User: The target is heme oxygenase from Flavobacteriales.

Target sequence: MLSEYLKRNTAEYHDAAEKLFNSEKIFNKTFTLEDYKKIIVTNYFMLLNSEDKIFNSLSSIYERKLQLIERKKLFLIEMDLESLSVKQTIPSYDIEFDNENEALGALYVIEGSTLGGNVIAKQLSKTEGFENITFNFFGCYQENTGSMWKTFKEVLDTNVEEENYNEVLSGAKKLYTFLLNLN

Starting minibinder: MSEEQLERARKVAEANPEFAEVFEKLLEMIGVEAFADFVEDNDGEDATDEEYEELLEALDHLFF

A model of the two together, with the target as the first chain:
Amino acid sequence: MLSEYLKRNTAEYHDAAEKLFNSEKIFNKTFTLEDYKKIIVTNYFMLLNSEDKIFNSLSSIYERKLQLIERKKLFLIEMDLESLSVKQTIPSYDIEFDNENEALGALYVIEGSTLGGNVIAKQLSKTEGFENITFNFFGCYQENTGSMWKTFKEVLDTNVEEENYNEVLSGAKKLYTFLLNLN
Amino acid sequence: MSEEQLERARKVAEANPEFAEVFEKLLEMIGVEAFADFVEDNDGEDATDEEYEELLEALDHLFF
């Protein structure tokens, strides 16, 4: 299945991200506001440079099947940056998706991160220094996080032929590489 | 941490062998106590096997 193929072939990027952002600090409660700002800014640049390009590359079939309007997140993370008083610097990066399959692969990266994002929001809400933080981006789906991810995987598994799996993977790798190069 | 919490976490890992590497990786990263606390905090007293599986997937994709 495509979702299993993607998980198997992107594991090295997950490992790299966990090291880059110090995931252990989430669970031992030593994650600081500065650590959080680093992750939020990284996700902001990802969405700023990719979200519209991804969504514009997806056909009306995926627009309906995935409920793409409900999956837009750039405005949410902009609210979070404003509340953190973080000034954005627009990086000079080019990311391009060659076709719809690459756009799906990039969206897999964004949507896959929402399960972890909900975990981060819950853990940080119990962490000293985060008493006044609202998690609009990381808590974007709240109680619907599981169902949104399950629906996304089901659409991938039922609408992409095996001969196109490599194009989907290519889009996922492009976005992971973009994320890791921002740091 | 209670023995009951540890046993529930172990049962979830055993029921889902495709996640065995994720479980071992998480134990290395955060330790048994933090993992068990996290499972309890996120699943409550009535968590289902499906909810444990979703939690394990979330922990594998923590940042991306």
């Amino acid at each position: 299945m495509l979702s299993e193929y993607l998980k198997r072939n992107t594991a090295e990027y997950h490992d790299a991200a966990e090291k880059l952002f110090n995931s252990e600090k989430i669970f031992n409660k030593t994650f600081t506001l500065e650590d959080y700002k680093k992750i939020i800014v990284t996700n902001y640049f990802m969405l700023l440079n990719s979200e519209d390009k991804i969504f514009n590359s997806l056909s009306s079939i995926y627009e309906r099947k995935l409920q793409l309007i409900e999956r837009k997140k750039l405005f949410l993370i902009e609210m979070d940056l404003e509340s953190l008083s973080v000034k954005q610097t627009i990086p000079s990066y080019d990311i391009e998706f060659d076709n719809e399959n690459e756009a799906l692969g990039a969206l897999y990266v964004i949507e896959g991160s929402t399960l972890g994002g909900n975990v981060i929001a819950k853990q940080l809400s119990k962490t000293e220094g985060f008493e006044n933080i609202t998690f609009n981006f990381f808590g974007c789906y709240q109680e619907n996080t599981g169902s949104m991810w399950k629906t996304f995987k089901e659409v991938l598994d039922t609408n992409v032929e095996e001969e196109n799996y490599n194009e989907v993977l290519s889009g996922a790798k492009k976005l992971y590489t973009f994320l890791l190069n921002l740091n | 941490m209670s023995e009951e919490q540890l046993e529930r976490a172990r049962k979830v890992a055993e029921a889902n062998p495709e996640f065995a590497e994720v479980f071992e990786k998480l134990l290395e990263m955060i330790g048994v106590e933090a993992f068990a606390d996290f499972v309890e905090d996120n699943d409550g007293e009535d968590a289902t096997d499906e909810e444990y599986e979703e939690l394990l997937e979330a922990l594998d994709h923590l940042f991306f």

All structures and binding effects here are predictions from modelled interfaces, not measurements. What happens with the binder substitutions E54→H, E57→L and A58→T?

Advisor: They are predicted to impair binding, so the start remains the running best. All lie in binder helix 4, where E57 hydrogen-bonds to target W149 and forms a salt bridge with target K153, A58 rests against target L115, and E54 only grazes the surface. The variant cannot be placed reliably, but leucine cannot make those polar bonds, and threonine may crowd target L115.

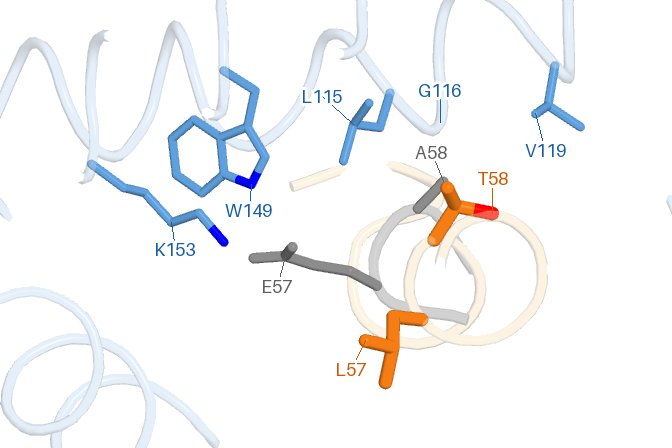
A58→T and E57→L near target L115, W149 and K153, with old side chains gray, new ones orange and target residues blue. Only one of the repeated predictions is pictured each time, with dashes for its possible hydrogen bonds; the text follows the consensus of the predictions, so the two can differ.

User: What about A34→I, L59→Y and F63→H?

Advisor: This step underperforms in silico and is dropped. Binder L59, and marginally A34, touch target F27, while F63 in the binder's tail nestles among target A17, F21, I26, I39 and I120. Histidine may be too polar for that pocket, though no dependable pose confirms it.

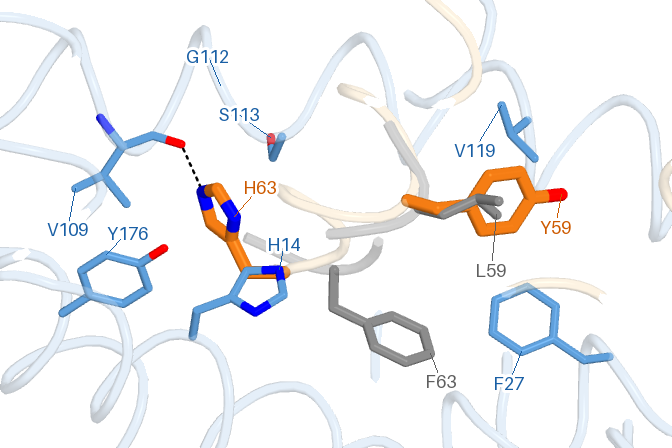
F63→H and L59→Y, with target H14, F27, V119 and Y176.

User: And M29→K with E40→F?

Advisor: The pair is predicted to improve binding and is carried forward. In binder helix 2, M29 has no lasting contact, whereas lysine forms a salt bridge with target E18. Binder L62 also gains a backbone hydrogen bond to that glutamate. Position 40 makes no steady contact either way, so the new charge pair is the likelier contributor.

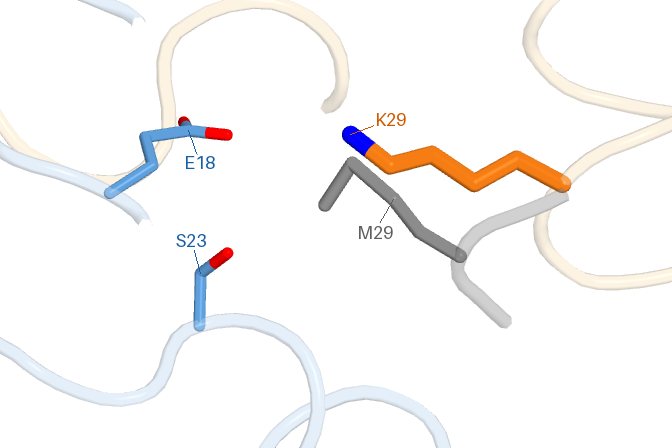
M29→K beside target E18 and S23.

User: How do L26→Y, D41→E and F64→Y fare?

Advisor: They are predicted to be beneficial and join the running best. Unlike the leucine, binder Y26 engages the target, hydrogen-bonding to its E18 and leaning on its F27. The longer binder E41 forms a salt bridge with target K29 and a backbone hydrogen bond with target K126. Binder Y64 keeps most of the phenylalanine's packing and adds a hydrogen bond to target N43, suggesting that this pocket welcomes a hydroxyl. Any of the three may contribute.

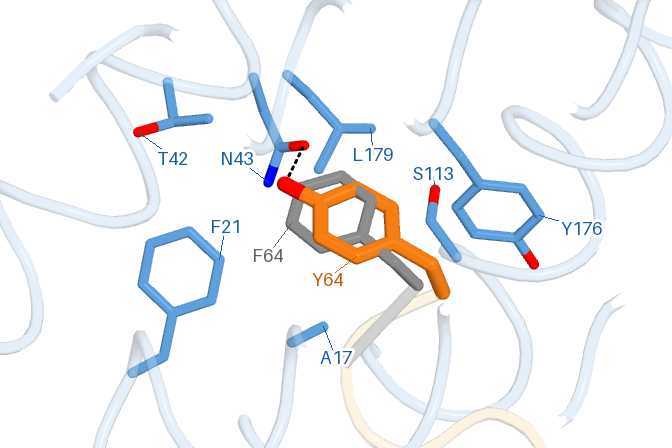
F64→Y among target F21, N43, S113 and Y176.

User: What do L59→F and F63→W do?

Advisor: They are predicted to be severely damaging and are discarded. The variant has no reliable placement. Binder F63 is already surrounded by target side chains, so tryptophan may be too bulky, though a ring at 59 could also disturb the packing against target F27.

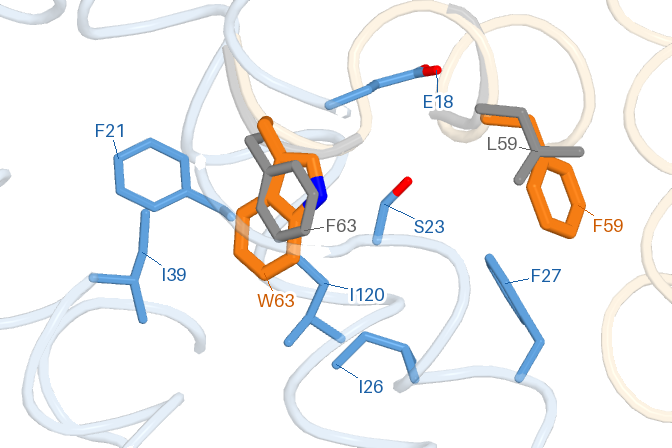
F63→W and L59→F near target F21, I26, F27 and I120.

User: What about D60→V and F63→E?

Advisor: This pair underperforms badly in silico, leaving the running best unchanged. Valine cannot keep binder D60's salt bridge to target K7, and glutamate would bring a charge into a largely hydrophobic pocket beside target E18. The latter seems costlier, but no trustworthy pose emerges.

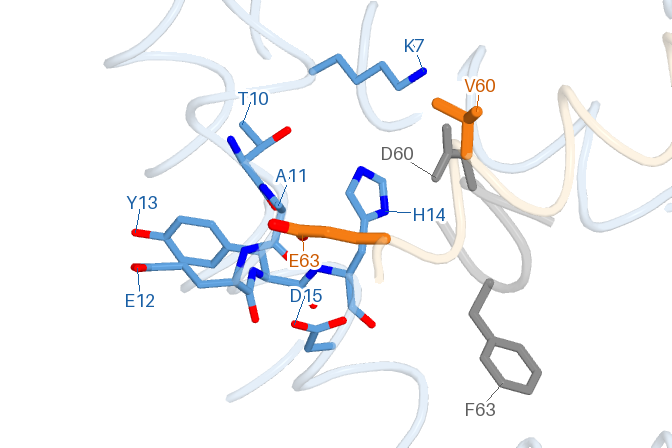
F63→E and D60→V laid onto the earlier design's pose, with target K7, H14 and D15.

User: And K25→M, E41→D and L62→F?

Advisor: They are predicted to impair binding greatly, and none is kept. Methionine cannot form binder K25's salt bridge to target D15, aspartate shortens the reach toward target K29, and phenylalanine may overfill binder L62's place against target F27 and I120. With the placement uncertain, each is only a possible cause.

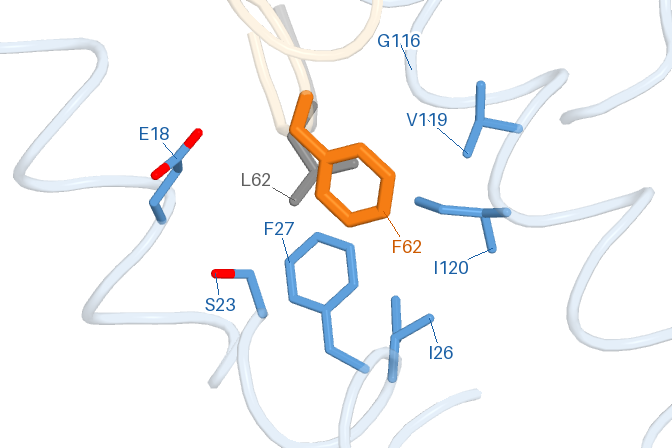
L62→F near target I26, F27, V119 and I120.

User: How about E3→M, A20→Q and A34→T?

Advisor: This step outperforms in silico and becomes the running best. Binder T34, in helix 3, reaches target F27, where alanine has no steady contact. Positions 3 and 20 have no lasting target contact before or after. The added packing may help, although it is not isolated, and binder N42 loses a hydrogen bond to target Q123.

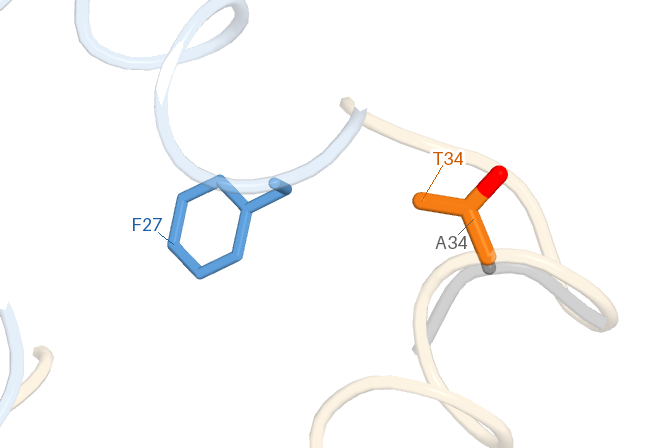
A34→T beside target F27.

User: What follows from E41→R and F63→Y?

Advisor: They are predicted to be strongly deleterious and are set aside. Arginine puts a positive charge where binder E41 pairs with target K29, and the pocket around binder F63 may not accommodate a hydroxyl. Both are inferences, since the variant's pose is unresolved.

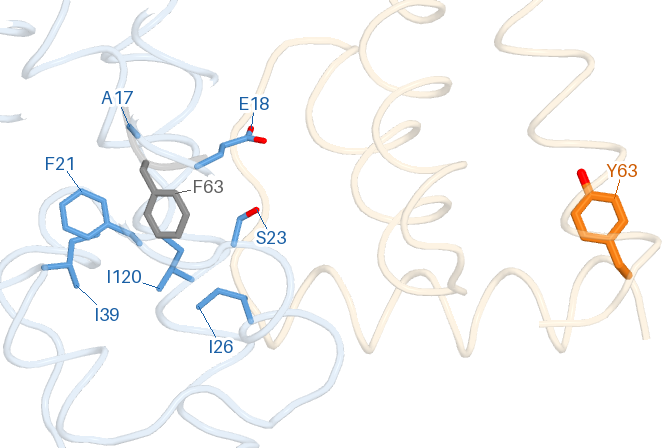
F63→Y laid onto the earlier design's pose, among target F21, I26, I39 and I120.

User: And A58→T with L62→T?

Advisor: The variant underperforms by a wide margin in silico, so the running best stands. Binder A58 meets target L115, and binder L62 meets target F27 and I120. Polar, branched threonine plausibly suits these greasy surfaces poorly, though there is no convincing pose to inspect.

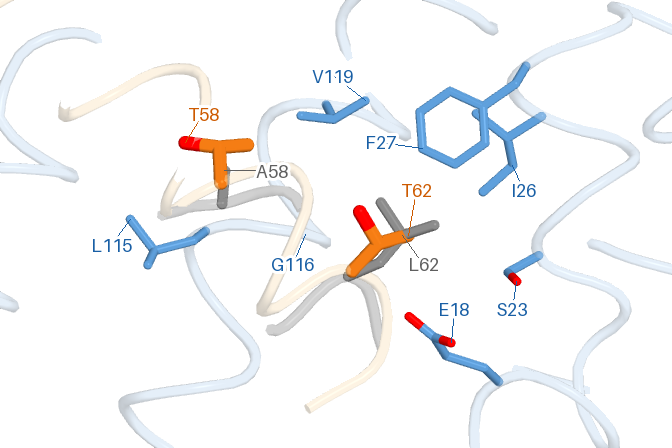
L62→T and A58→T near target F27, L115 and V119.

User: What do N42→Q and D60→G do?

Advisor: They are predicted to be advantageous, and both are retained. Binder N42 only brushes target V119 and K122, whereas the longer glutamine packs against both and hydrogen-bonds to target Q123 and the backbone of target V119. Glycine gives up binder D60's salt bridge to target K7, which therefore appears dispensable in this combination.

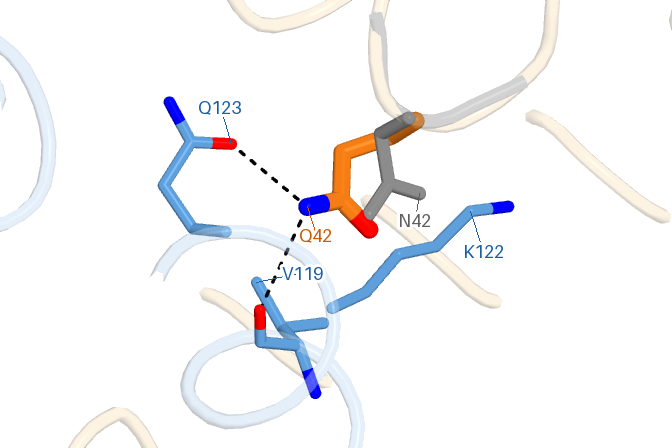
N42→Q beside target V119, K122 and Q123.

User: What about binder K29→H alone?

Advisor: It is predicted to be highly damaging, so lysine stays. The lysine forms a salt bridge with target E18 and a hydrogen bond with target S23, while the variant cannot be positioned with confidence. Shorter and mostly uncharged, histidine probably cannot replace those bonds.

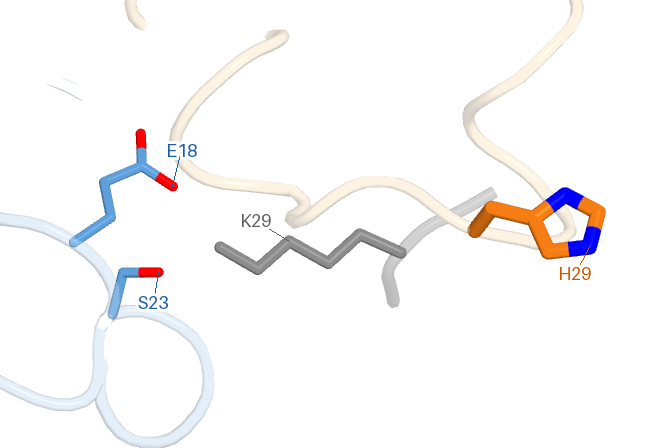
K29→H laid onto the earlier design's pose, with target E18 and S23.

User: How do K25→R, E54→G and L59→I fare?

Advisor: They are predicted to impair binding sharply and are not adopted. Binder R25 keeps the salt bridges to target D15 and E18, but I59 only skims target F27, and binder Q42 loses its hydrogen bond to target V119. Glycine at 54 costs little contact but may destabilize helix 4. The contacts do not fully explain so large a drop.

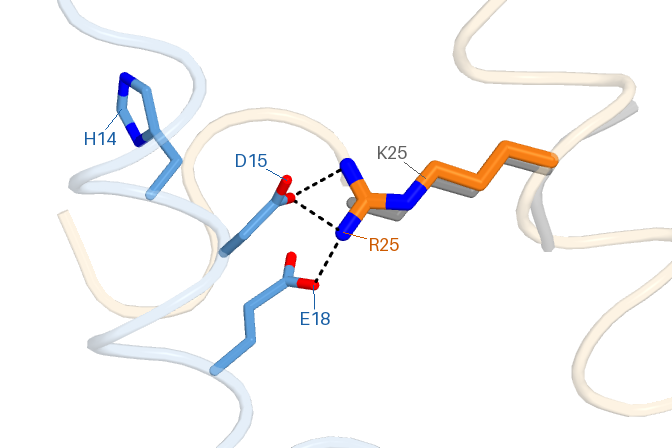
K25→R near target H14, D15 and E18.

User: And K29→R, Q42→N and F63→L?

Advisor: This step is predicted to be deleterious, and the running best holds. Binder R29 retains the salt bridge to target E18 but not the hydrogen bond to target S23. Asparagine loses most of the glutamine's contacts, and binder L63 no longer reaches target A17 or I39, suggesting an underfilled pocket.

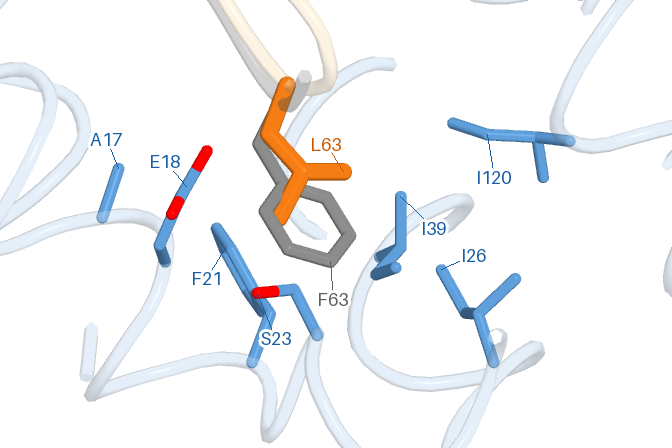
F63→L among target A17, F21, I39 and I120.

User: What happens with I30→V?

Advisor: It is predicted to improve binding and is kept. In binder helix 2, valine preserves the contact with target F27 and adds one with target E24. Binder T34, F35 and F63 gain contacts with target N28, F27 and N22, respectively, so the smaller side chain may let the binder settle closer.

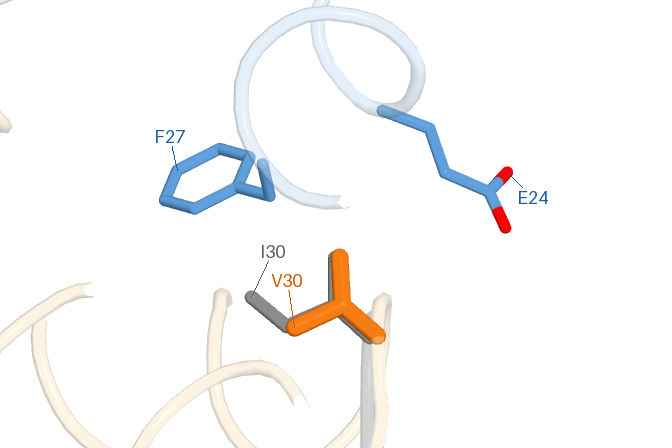
I30→V beside target E24 and F27.

User: Which design is best overall, and what does this target want?

Advisor: The running best after I30→V far outperforms the start in silico and has a confidently predicted interface. It also carries E3→M, A20→Q, L26→Y, M29→K, A34→T, E40→F, D41→E, N42→Q, D60→G and F64→Y.

Final sequence: MSMEQLERARKVAEANPEFQEVFEKYLEKVGVETFADFVFEQDGEDATDEEYEELLEALGHLFY

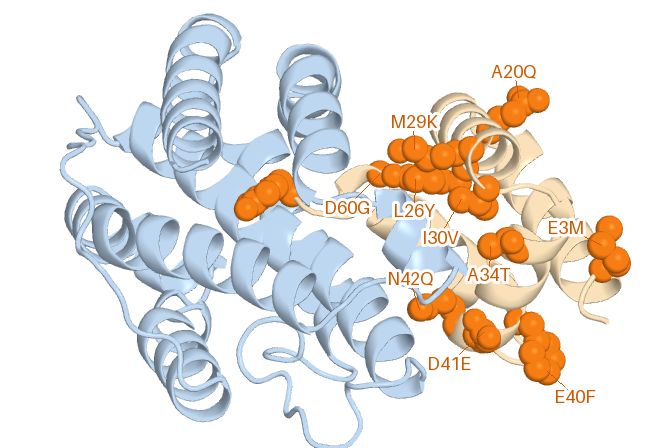
The final complex, with the target pale blue, the binder pale orange and side chains that differ from the start as orange spheres.

The predictions favor a hydrophobic binder tail, with leucine at 62, phenylalanine at 63 and a tyrosine at 64 that can hydrogen-bond to target N43. They also favor enclosing target F27 with binder Y26, a compact V30, T34 and L59, and keeping a small A58 against target L115.

Around that core, they favor polar side chains with enough reach: binder K25 and K29 toward the acidic patch of target D15 and E18, binder E41 and E57 toward target K29 and K153, and binder Q42 toward target V119 and Q123.

They disfavor histidine at binder 29, and combinations that alter the size, shape or polarity of binder 58, 59, 62 or 63. Only K29→H and I30→V are assessed alone, so the other preferences rest on grouped substitutions and modelled contacts.